The target is an FeS cluster biogenesis domain-containing protein from a Eubacteriaceae bacterium.

Target sequence: MNINISQQTNDYLKKKNINCLTLNMVIAGSGDLSGCAIPQVNYEEPSDKNRYYHTLVNNINVFIHKSAIEDDIKLEFVLRKFLFYTYVDVEGIKIL

Starting nanobody, numbered sequentially along the chain: QVKLEESGGGSVQTGGSLRLTCAASGRTFLIIATGWFRQAPGKEREFVSGISWSGDSTGYADSVKGRFTISRDNAKNTVDLQMNSLKPEDTAIYYCAAHVRRLSGGRFELDNYWGQGTQVTVSS

Structure prediction before any mutation:
Amino acid sequence: MNINISQQTNDYLKKKNINCLTLNMVIAGSGDLSGCAIPQVNYEEPSDKNRYYHTLVNNINVFIHKSAIEDDIKLEFVLRKFLFYTYVDVEGIKIL
Amino acid sequence: QVKLEESGGGSVQTGGSLRLTCAASGRTFLIIATGWFRQAPGKEREFVSGISWSGDSTGYADSVKGRFTISRDNAKNTVDLQMNSLKPEDTAIYYCAAHVRRLSGGRFELDNYWGQGTQVTVSS
């Protein structure tokens, strides 16, 4: 497993005093029974840590939901902006 | 294809209230953030308010702070803008916009979508 945090993301996290990144896979759909799981990043430690792989990257606590983990996975956390909202996103999640 | 539909627009007297709703529909998407914009005749479209999917981040234009409140219902994929103490200068077409993550062709892509707009008219 290879987990990287981009320089821009690392700088943002330091400026905001954020020390945690949690990657969840959230079921999404518009009223249908079968949605797909879509990655979502937040800055809070999960309450149910048993469902996550935990590692430290650049002094940031990174939690990856086990459902997102595949063999040879490479993840990168990147900084994105939409209008008023700057947020950390993730790249490298693949669907078969 | 994500579709945004605004509702709740209309006419009201100064000091009145209106509640706008933006409903998102479509397949295999997750909203990252939603915002409201407005455009008065002869003016540029301007940001009014926005909210992140988590609700932890909200933003308001200075001209509406304290009068407008944005809220979300992630189960319904809706975002509401409660507009109180309305003034004639709030008269505009109000547009909903959403920043979404969508599954397309086996990849997760980011897209922005806009609604058609709803007219808000505030009379003296």

All structures and binding outcomes here are predicted from modeled complexes, not measured.

The first variant, S52V with N112M, ranks far below the starting nanobody, which remains the parent. Originally, CDR2's Ser52 rests against target Tyr85, while CDR3's Asn112 only grazes target Phe82. Branched valine may fit poorly beside the tyrosine, but the variant cannot be placed reliably on the target, so that is conjecture.

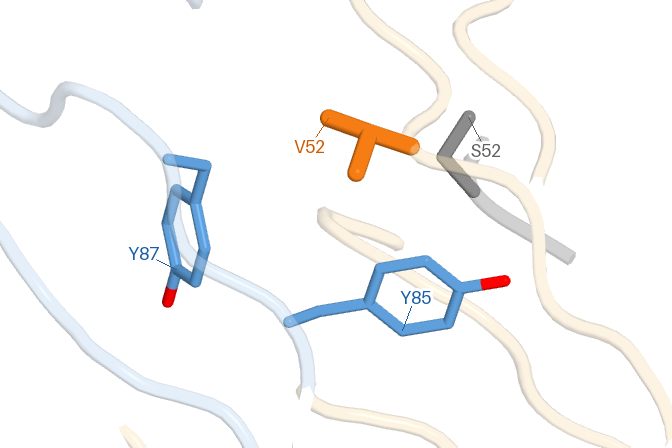
S52V beside target Tyr85 and Tyr87, with the old side chain gray, the new one orange and target residues blue. Here and below, any dashes link polar atoms that lie close in one sampled model; the text goes by what most predictions agree on, which may be fewer bonds.

F29K with G59Y is predicted to bind much worse. In the parent, CDR1's Phe29 brushes target Ala28, Ser30 and Ile38, and CDR2's Gly59 just reaches target Phe84. Such light contacts do not explain the drop, and the variant has no dependable binding geometry.

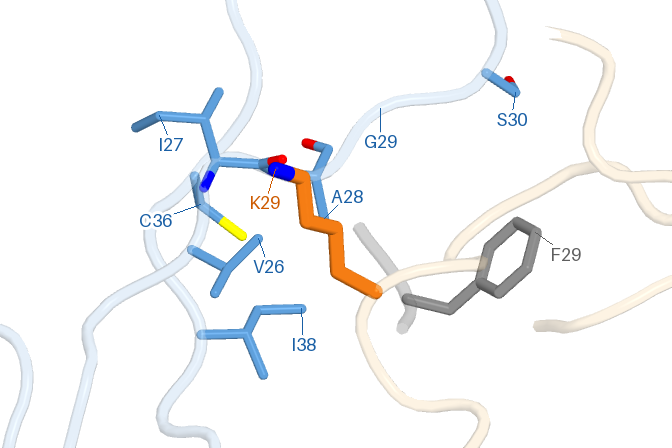
F29K, overlaid on the parent's pose, near target Ala28, Ser30 and Ile38.

H99R and F108Y, both in CDR3, score below the parent. Tyr108 keeps phenylalanine's contacts with target Ile38, Pro39, Ile93 and Ile95 and adds a hydrogen bond to the target's Ala37 backbone. Arg99 still meets target Phe82 but loses histidine's packing and hydrogen bond with target Tyr87, plausibly the costly change.

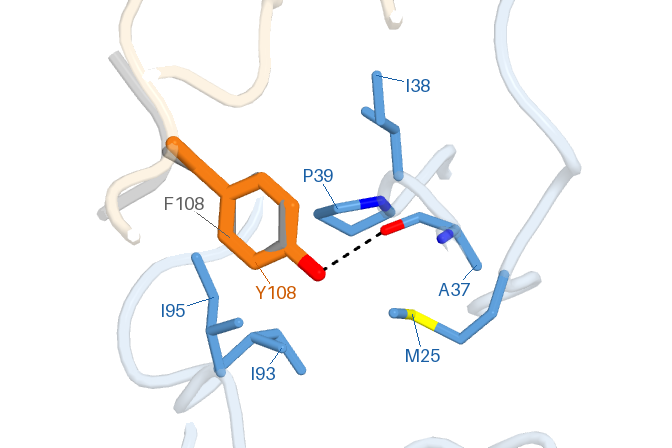
F108Y among target Ala37, Ile38, Pro39, Ile93 and Ile95.

Pairing I32M with F108Y is predicted to be very damaging. Tyr108 makes the same backbone bond again. In CDR1, Ile32 spans target Tyr85 and Tyr87, whereas Met32 reaches only Tyr87, suggesting that isoleucine's shape suits this pair of rings.

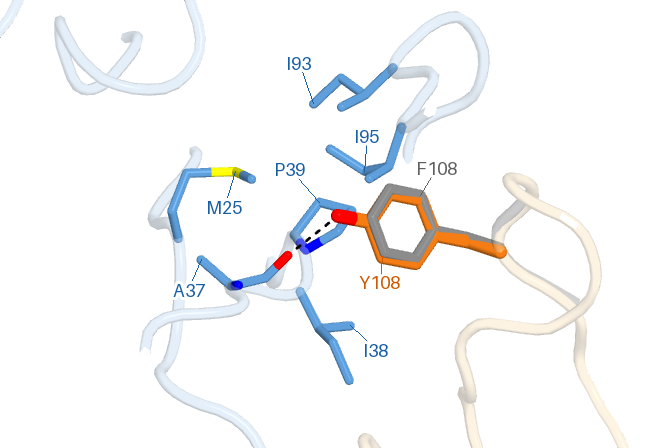
F108Y with target Met25, Ala37, Ile38, Pro39, Ile93 and Ile95.

The I32L and G59D variant ranks lower. Like methionine, Leu32 holds target Tyr87 and lets go of Tyr85, so hydrophobicity alone seems insufficient here. Asp59 only skims target Phe84, and a new contact between binder Thr28 and target Leu33 does not compensate.

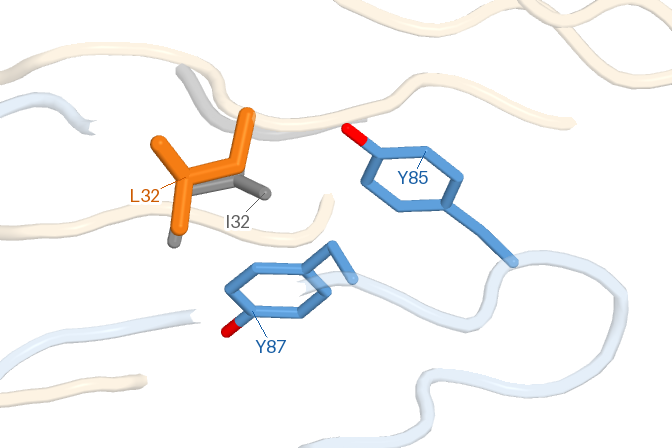
I32L next to target Tyr85 and Tyr87.

R101Q plus L103R is predicted to diminish binding sharply. In the parent's CDR3, Arg101 lies against target Ile38 and Pro39 and forms a salt bridge with Asp89, while Leu103 meets target Cys36. Neutral glutamine cannot make that bridge, and Arg103 puts charge at a nonpolar contact. Either could matter, but the modeled complex is too uncertain to tell.

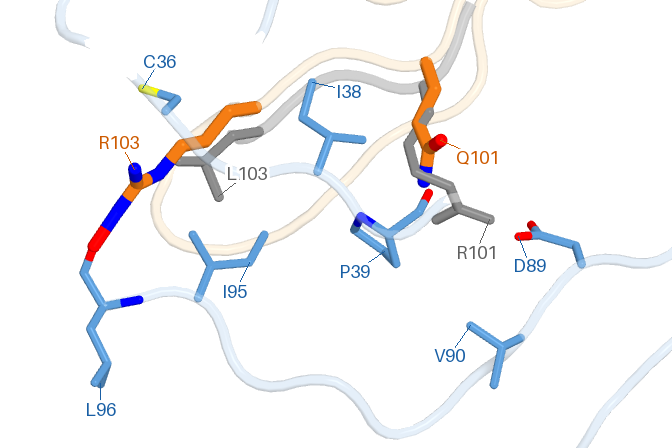
R101Q and L103R near target Cys36, Ile38, Pro39 and Asp89.

Two CDR2 mutations, G50Q and S57I, score below the parent. Gly50 hardly reaches target Phe84, while Gln50 leans on target Tyr85, and Ile57 keeps serine's contact with that tyrosine. The contacts offer no clear reason for the decline.

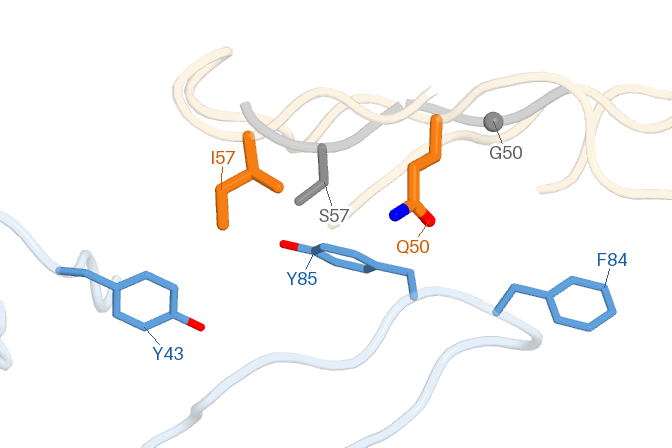
G50Q and S57I beside target Tyr43, Phe84 and Tyr85.

With L30N and H99F, the design ranks far lower. CDR1's Leu30 normally sits against target Val26, Ile38 and Gln40, a largely nonpolar surface that probably suits asparagine less. Phenylalanine also cannot reproduce the hydrogen bond from binder His99 to target Tyr87. No trustworthy arrangement emerges to check either idea.

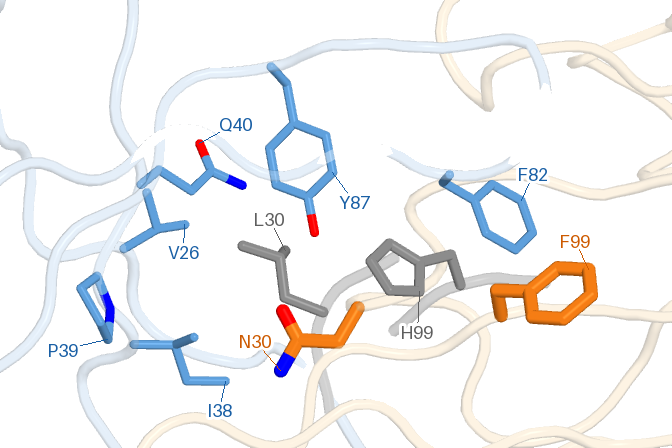
L30N and H99F with target Val26, Ile38, Gln40, Phe82 and Tyr87.

L30D with T34S is predicted to bind worse. Asp30 retains only target Ile38, consistent with a short, charged side chain covering this patch poorly. Binder Thr28 also loses target Cys36, and binder Arg101 loses target Ile38. CDR1 position 34 stays marginal with either residue.

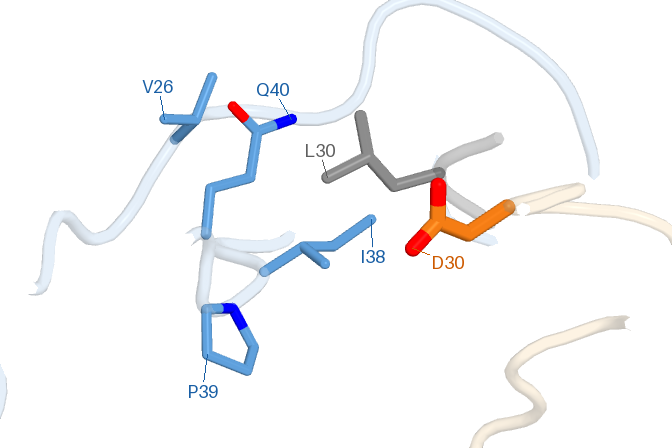
L30D facing target Val26, Ile38, Pro39 and Gln40.

T28N with S54L is predicted to bind better and becomes the parent. In CDR1, Asn28 preserves threonine's contact with target Cys36 and adds a hydrogen bond to its backbone. In CDR2, Leu54 reaches target Gln40, where serine had no lasting partner. An amide suits an exposed loop backbone and leucine offers more reach, so either may contribute.

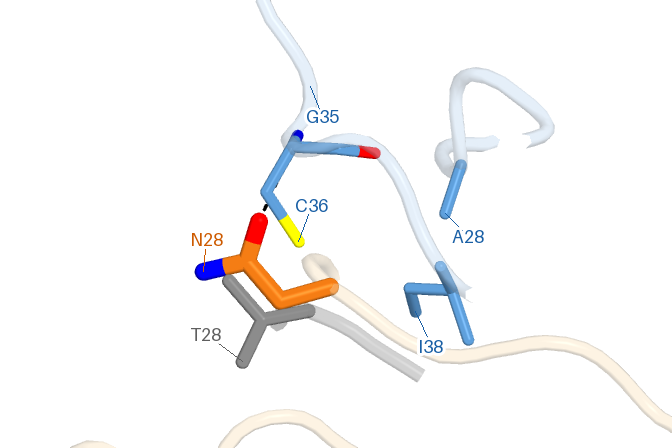
T28N near target Ala28, Gly35, Cys36 and Ile38.

L30G and N112Y score far below this new parent. Leu30 covers target Val26, Ala28, Ile38 and Gln40, but glycine leaves only a faint touch on Ile38. Tyr112 engages target Phe82 more fully than asparagine does. Alongside the asparagine and aspartate results, this suggests that position 30 needs hydrophobic bulk.

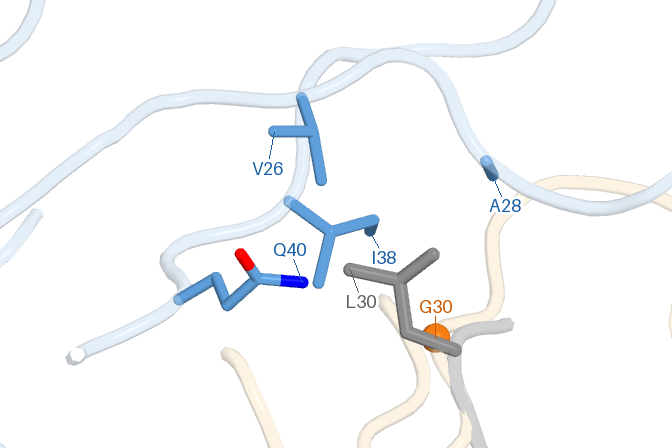
L30G opposite target Val26, Ala28, Ile38 and Gln40.

Combining G35F with F108Y is predicted to be advantageous, and both are carried forward. CDR1's Gly35 has no stable contact, whereas Phe35 lies against target Phe82 and Leu83. Binder Ala33 shifts from target Phe82 to Tyr85, and binder Asn112 settles against Phe82. Tyr108 again bonds to the target's Ala37 backbone. Since F108Y also appears in lower-ranking variants, the added hydrophobic packing at 35 is a tempting explanation, though no variant isolates it.

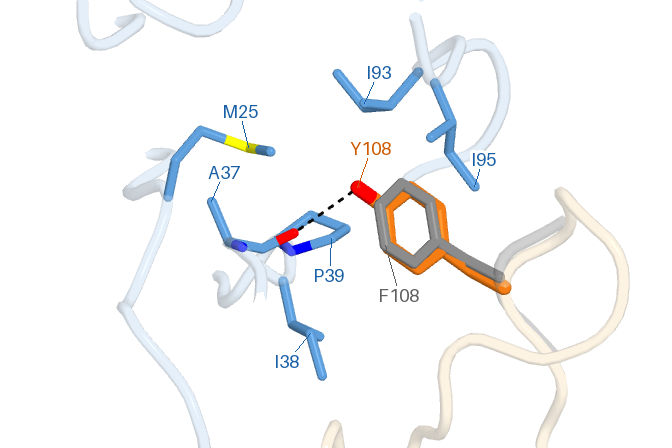
F108Y alongside target Ala37, Ile38, Pro39, Ile93 and Ile95.

A33L with Y108S ranks much lower. Ser108 gives up both the backbone bond and the hydrophobic patch of target Ile38, Pro39, Ile93 and Ile95. Leu33 adds target Phe82 and Tyr87, but contacts around target Tyr85 rearrange: binder Ile32, Ser52 and Asp56 lose interactions with it, while Phe35 and the backbones of Gly50 and Gly59 gain them. The vacated patch or this reshuffling could be responsible.

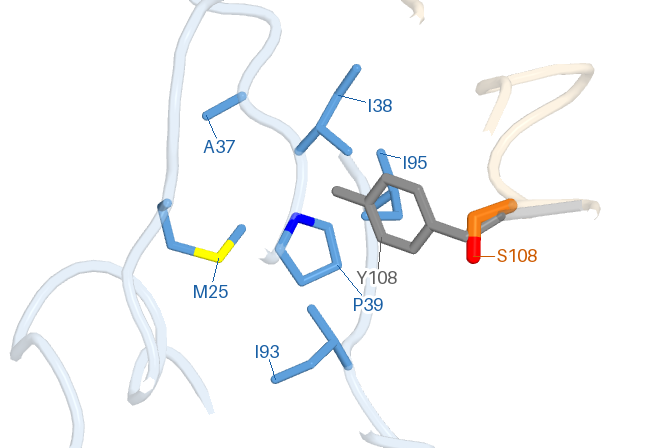
Y108S by target Ala37, Ile38, Pro39, Ile93 and Ile95.

S57G plus G106N is predicted to diminish binding. Gly57 loses serine's contact with target Tyr85, and binder Asp56 releases that residue too, although Ser52 gains a hydrogen bond to it. CDR3 position 106 scarcely meets target Ile95 either way. A more flexible CDR2 may support the tyrosine less well.

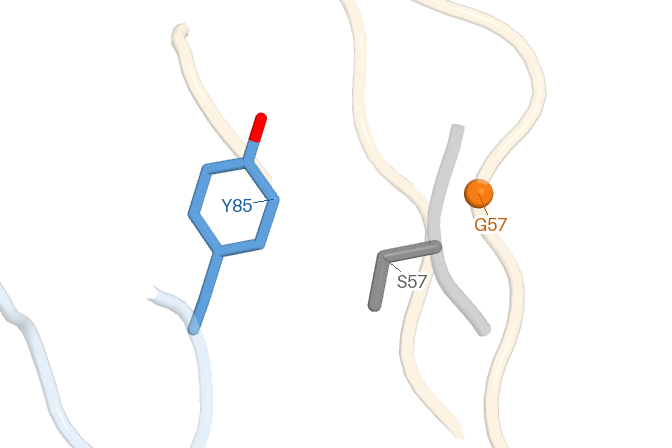
S57G beside target Tyr85.

S52Y together with L110F is predicted to be highly damaging. In the parent, Ser52 adjoins target Tyr85, and CDR3's Leu110 rests on target Arg80. Aromatic rings may crowd either site, though the variant's placement is unreliable. The earlier S52V result also fits limited room at 52.

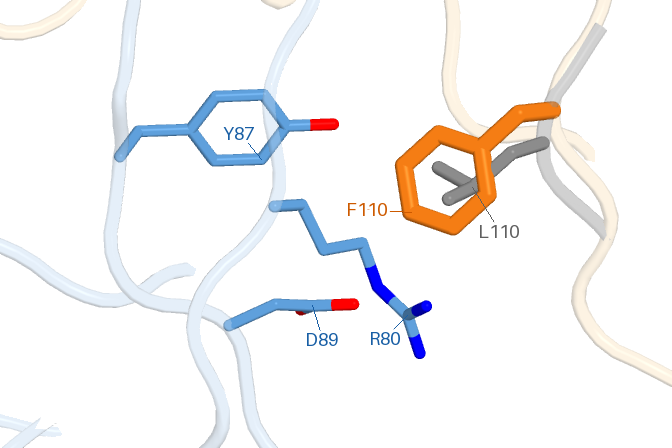
L110F near target Arg80, Tyr87 and Asp89.

R101K and G106T are predicted to be tolerated, ranking about level with the parent, which is retained. Lys101 preserves the salt bridge to target Asp89 and contacts with Ile38 and Pro39, bonds to the Pro39 backbone, and avoids arginine's close approach to target Arg80. Thr106 remains peripheral to target Ile95. Either positive side chain apparently serves at 101.

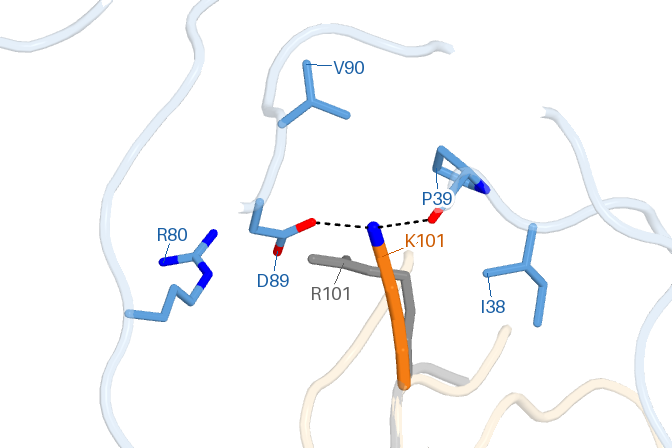
R101K among target Ile38, Pro39, Arg80 and Asp89.

The F29Y and Y108W variant scores below the parent. Tyr29 makes firmer contact with target Gly29. Trp108 spreads onto target Cys36 and Ala37 but loses Ile93 and the backbone hydrogen bond, perhaps because its larger ring sits differently. New contacts from binder Arg27 to target Ser34 and binder Phe35 to target Phe84 do not make up the difference.

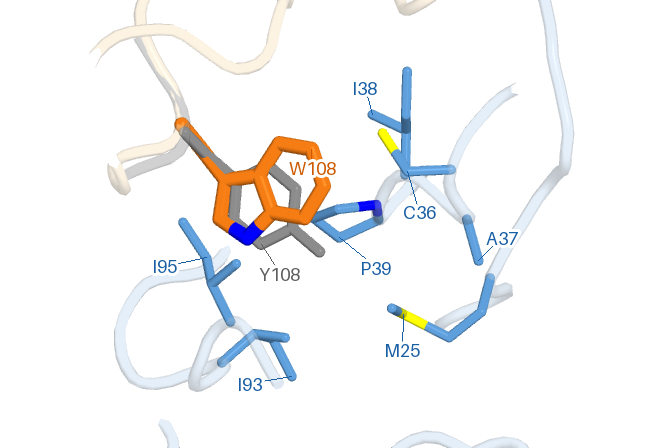
Y108W with target Cys36, Ala37, Ile38, Pro39, Ile93 and Ile95.

S57W with Y108V is predicted to boost binding, giving a new parent. Trp57 covers target Phe84 and Tyr85, where serine meets only Tyr85. Val108 keeps target Pro39 and Ile95 but gives up Ile38, Ile93 and the Ala37 bond, so that bond is dispensable here. Binder Arg101 trades its packing for a hydrogen bond to the target's Pro39 backbone. Broader aromatic contact may outweigh the smaller footprint at 108, but the effects are not separated.

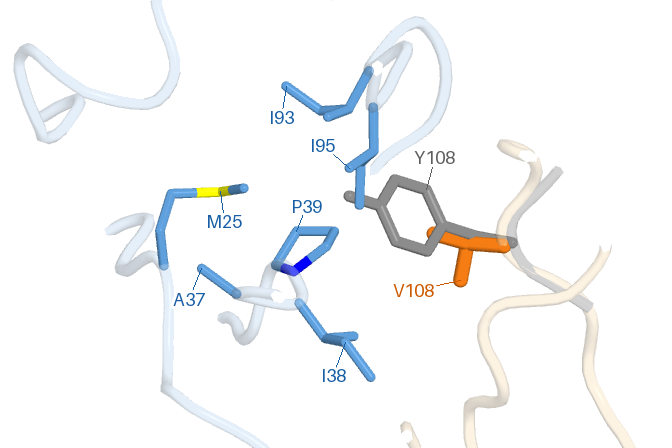
Y108V near target Ala37, Ile38, Pro39, Ile93 and Ile95.

G59M with D111E ranks about the same, and neither is kept. Met59 reaches target Phe84, which glycine does not steadily touch, and binder Leu30 regains target Gln40. CDR3 position 111 stays off the interface. These extra contacts bring no clear predicted benefit.

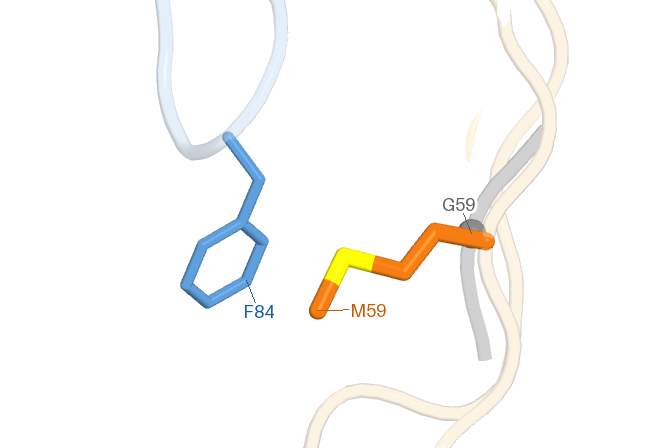
G59M next to target Phe84.

The best design carries T28N, G35F, S54L, S57W and F108V. It ranks far above the start and has a confidently predicted interface.

Final sequence: QVKLEESGGGSVQTGGSLRLTCAASGRNFLIIATFWFRQAPGKEREFVSGISWLGDWTGYADSVKGRFTISRDNAKNTVDLQMNSLKPEDTAIYYCAAHVRRLSGGRVELDNYWGQGTQVTVSS

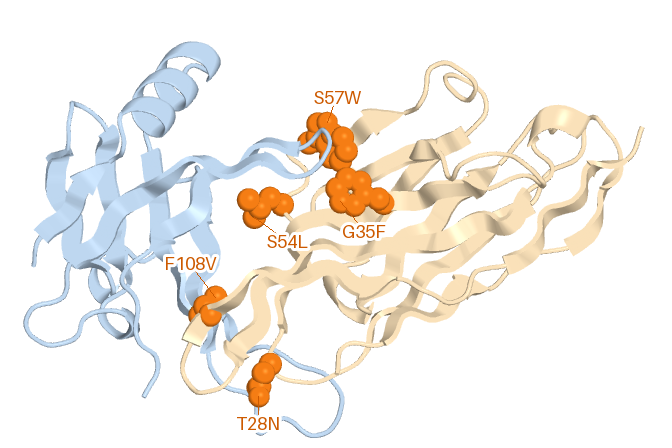
The final complex, with the target pale blue, the binder pale orange and side chains that differ from the start as orange spheres.

The predictions favor a binder that surrounds the target's hydrophobic stretch of Phe82, Leu83, Phe84, Tyr85 and Tyr87. On the binder, that means aromatics at 35 and 57, backed by framework Phe37 and Phe47, with isoleucine at 32, small residues at 33 and 52, and hydrogen bonds from Asp56 and His99 to the two tyrosines.

Elsewhere, they favor binder Leu30 on target Val26 and Ile38, an amide at 28 for the target's Cys36 backbone, and a positive charge at 101 facing target Asp89. Binder Leu54, Leu103 and Leu110 add packing, and position 108 suits a hydrophobic side chain on target Pro39 and Ile95, with valine sufficient alongside Trp57.

They disfavor polar residues or glycine at binder position 30, reshaping 32, enlarging 52, replacing His99, neutralizing 101, glycine at 57, and serine or tryptophan at 108. Because every variant changes two residues, these individual preferences remain inferences, best supported where different substitutions agree, as at 30 and 32.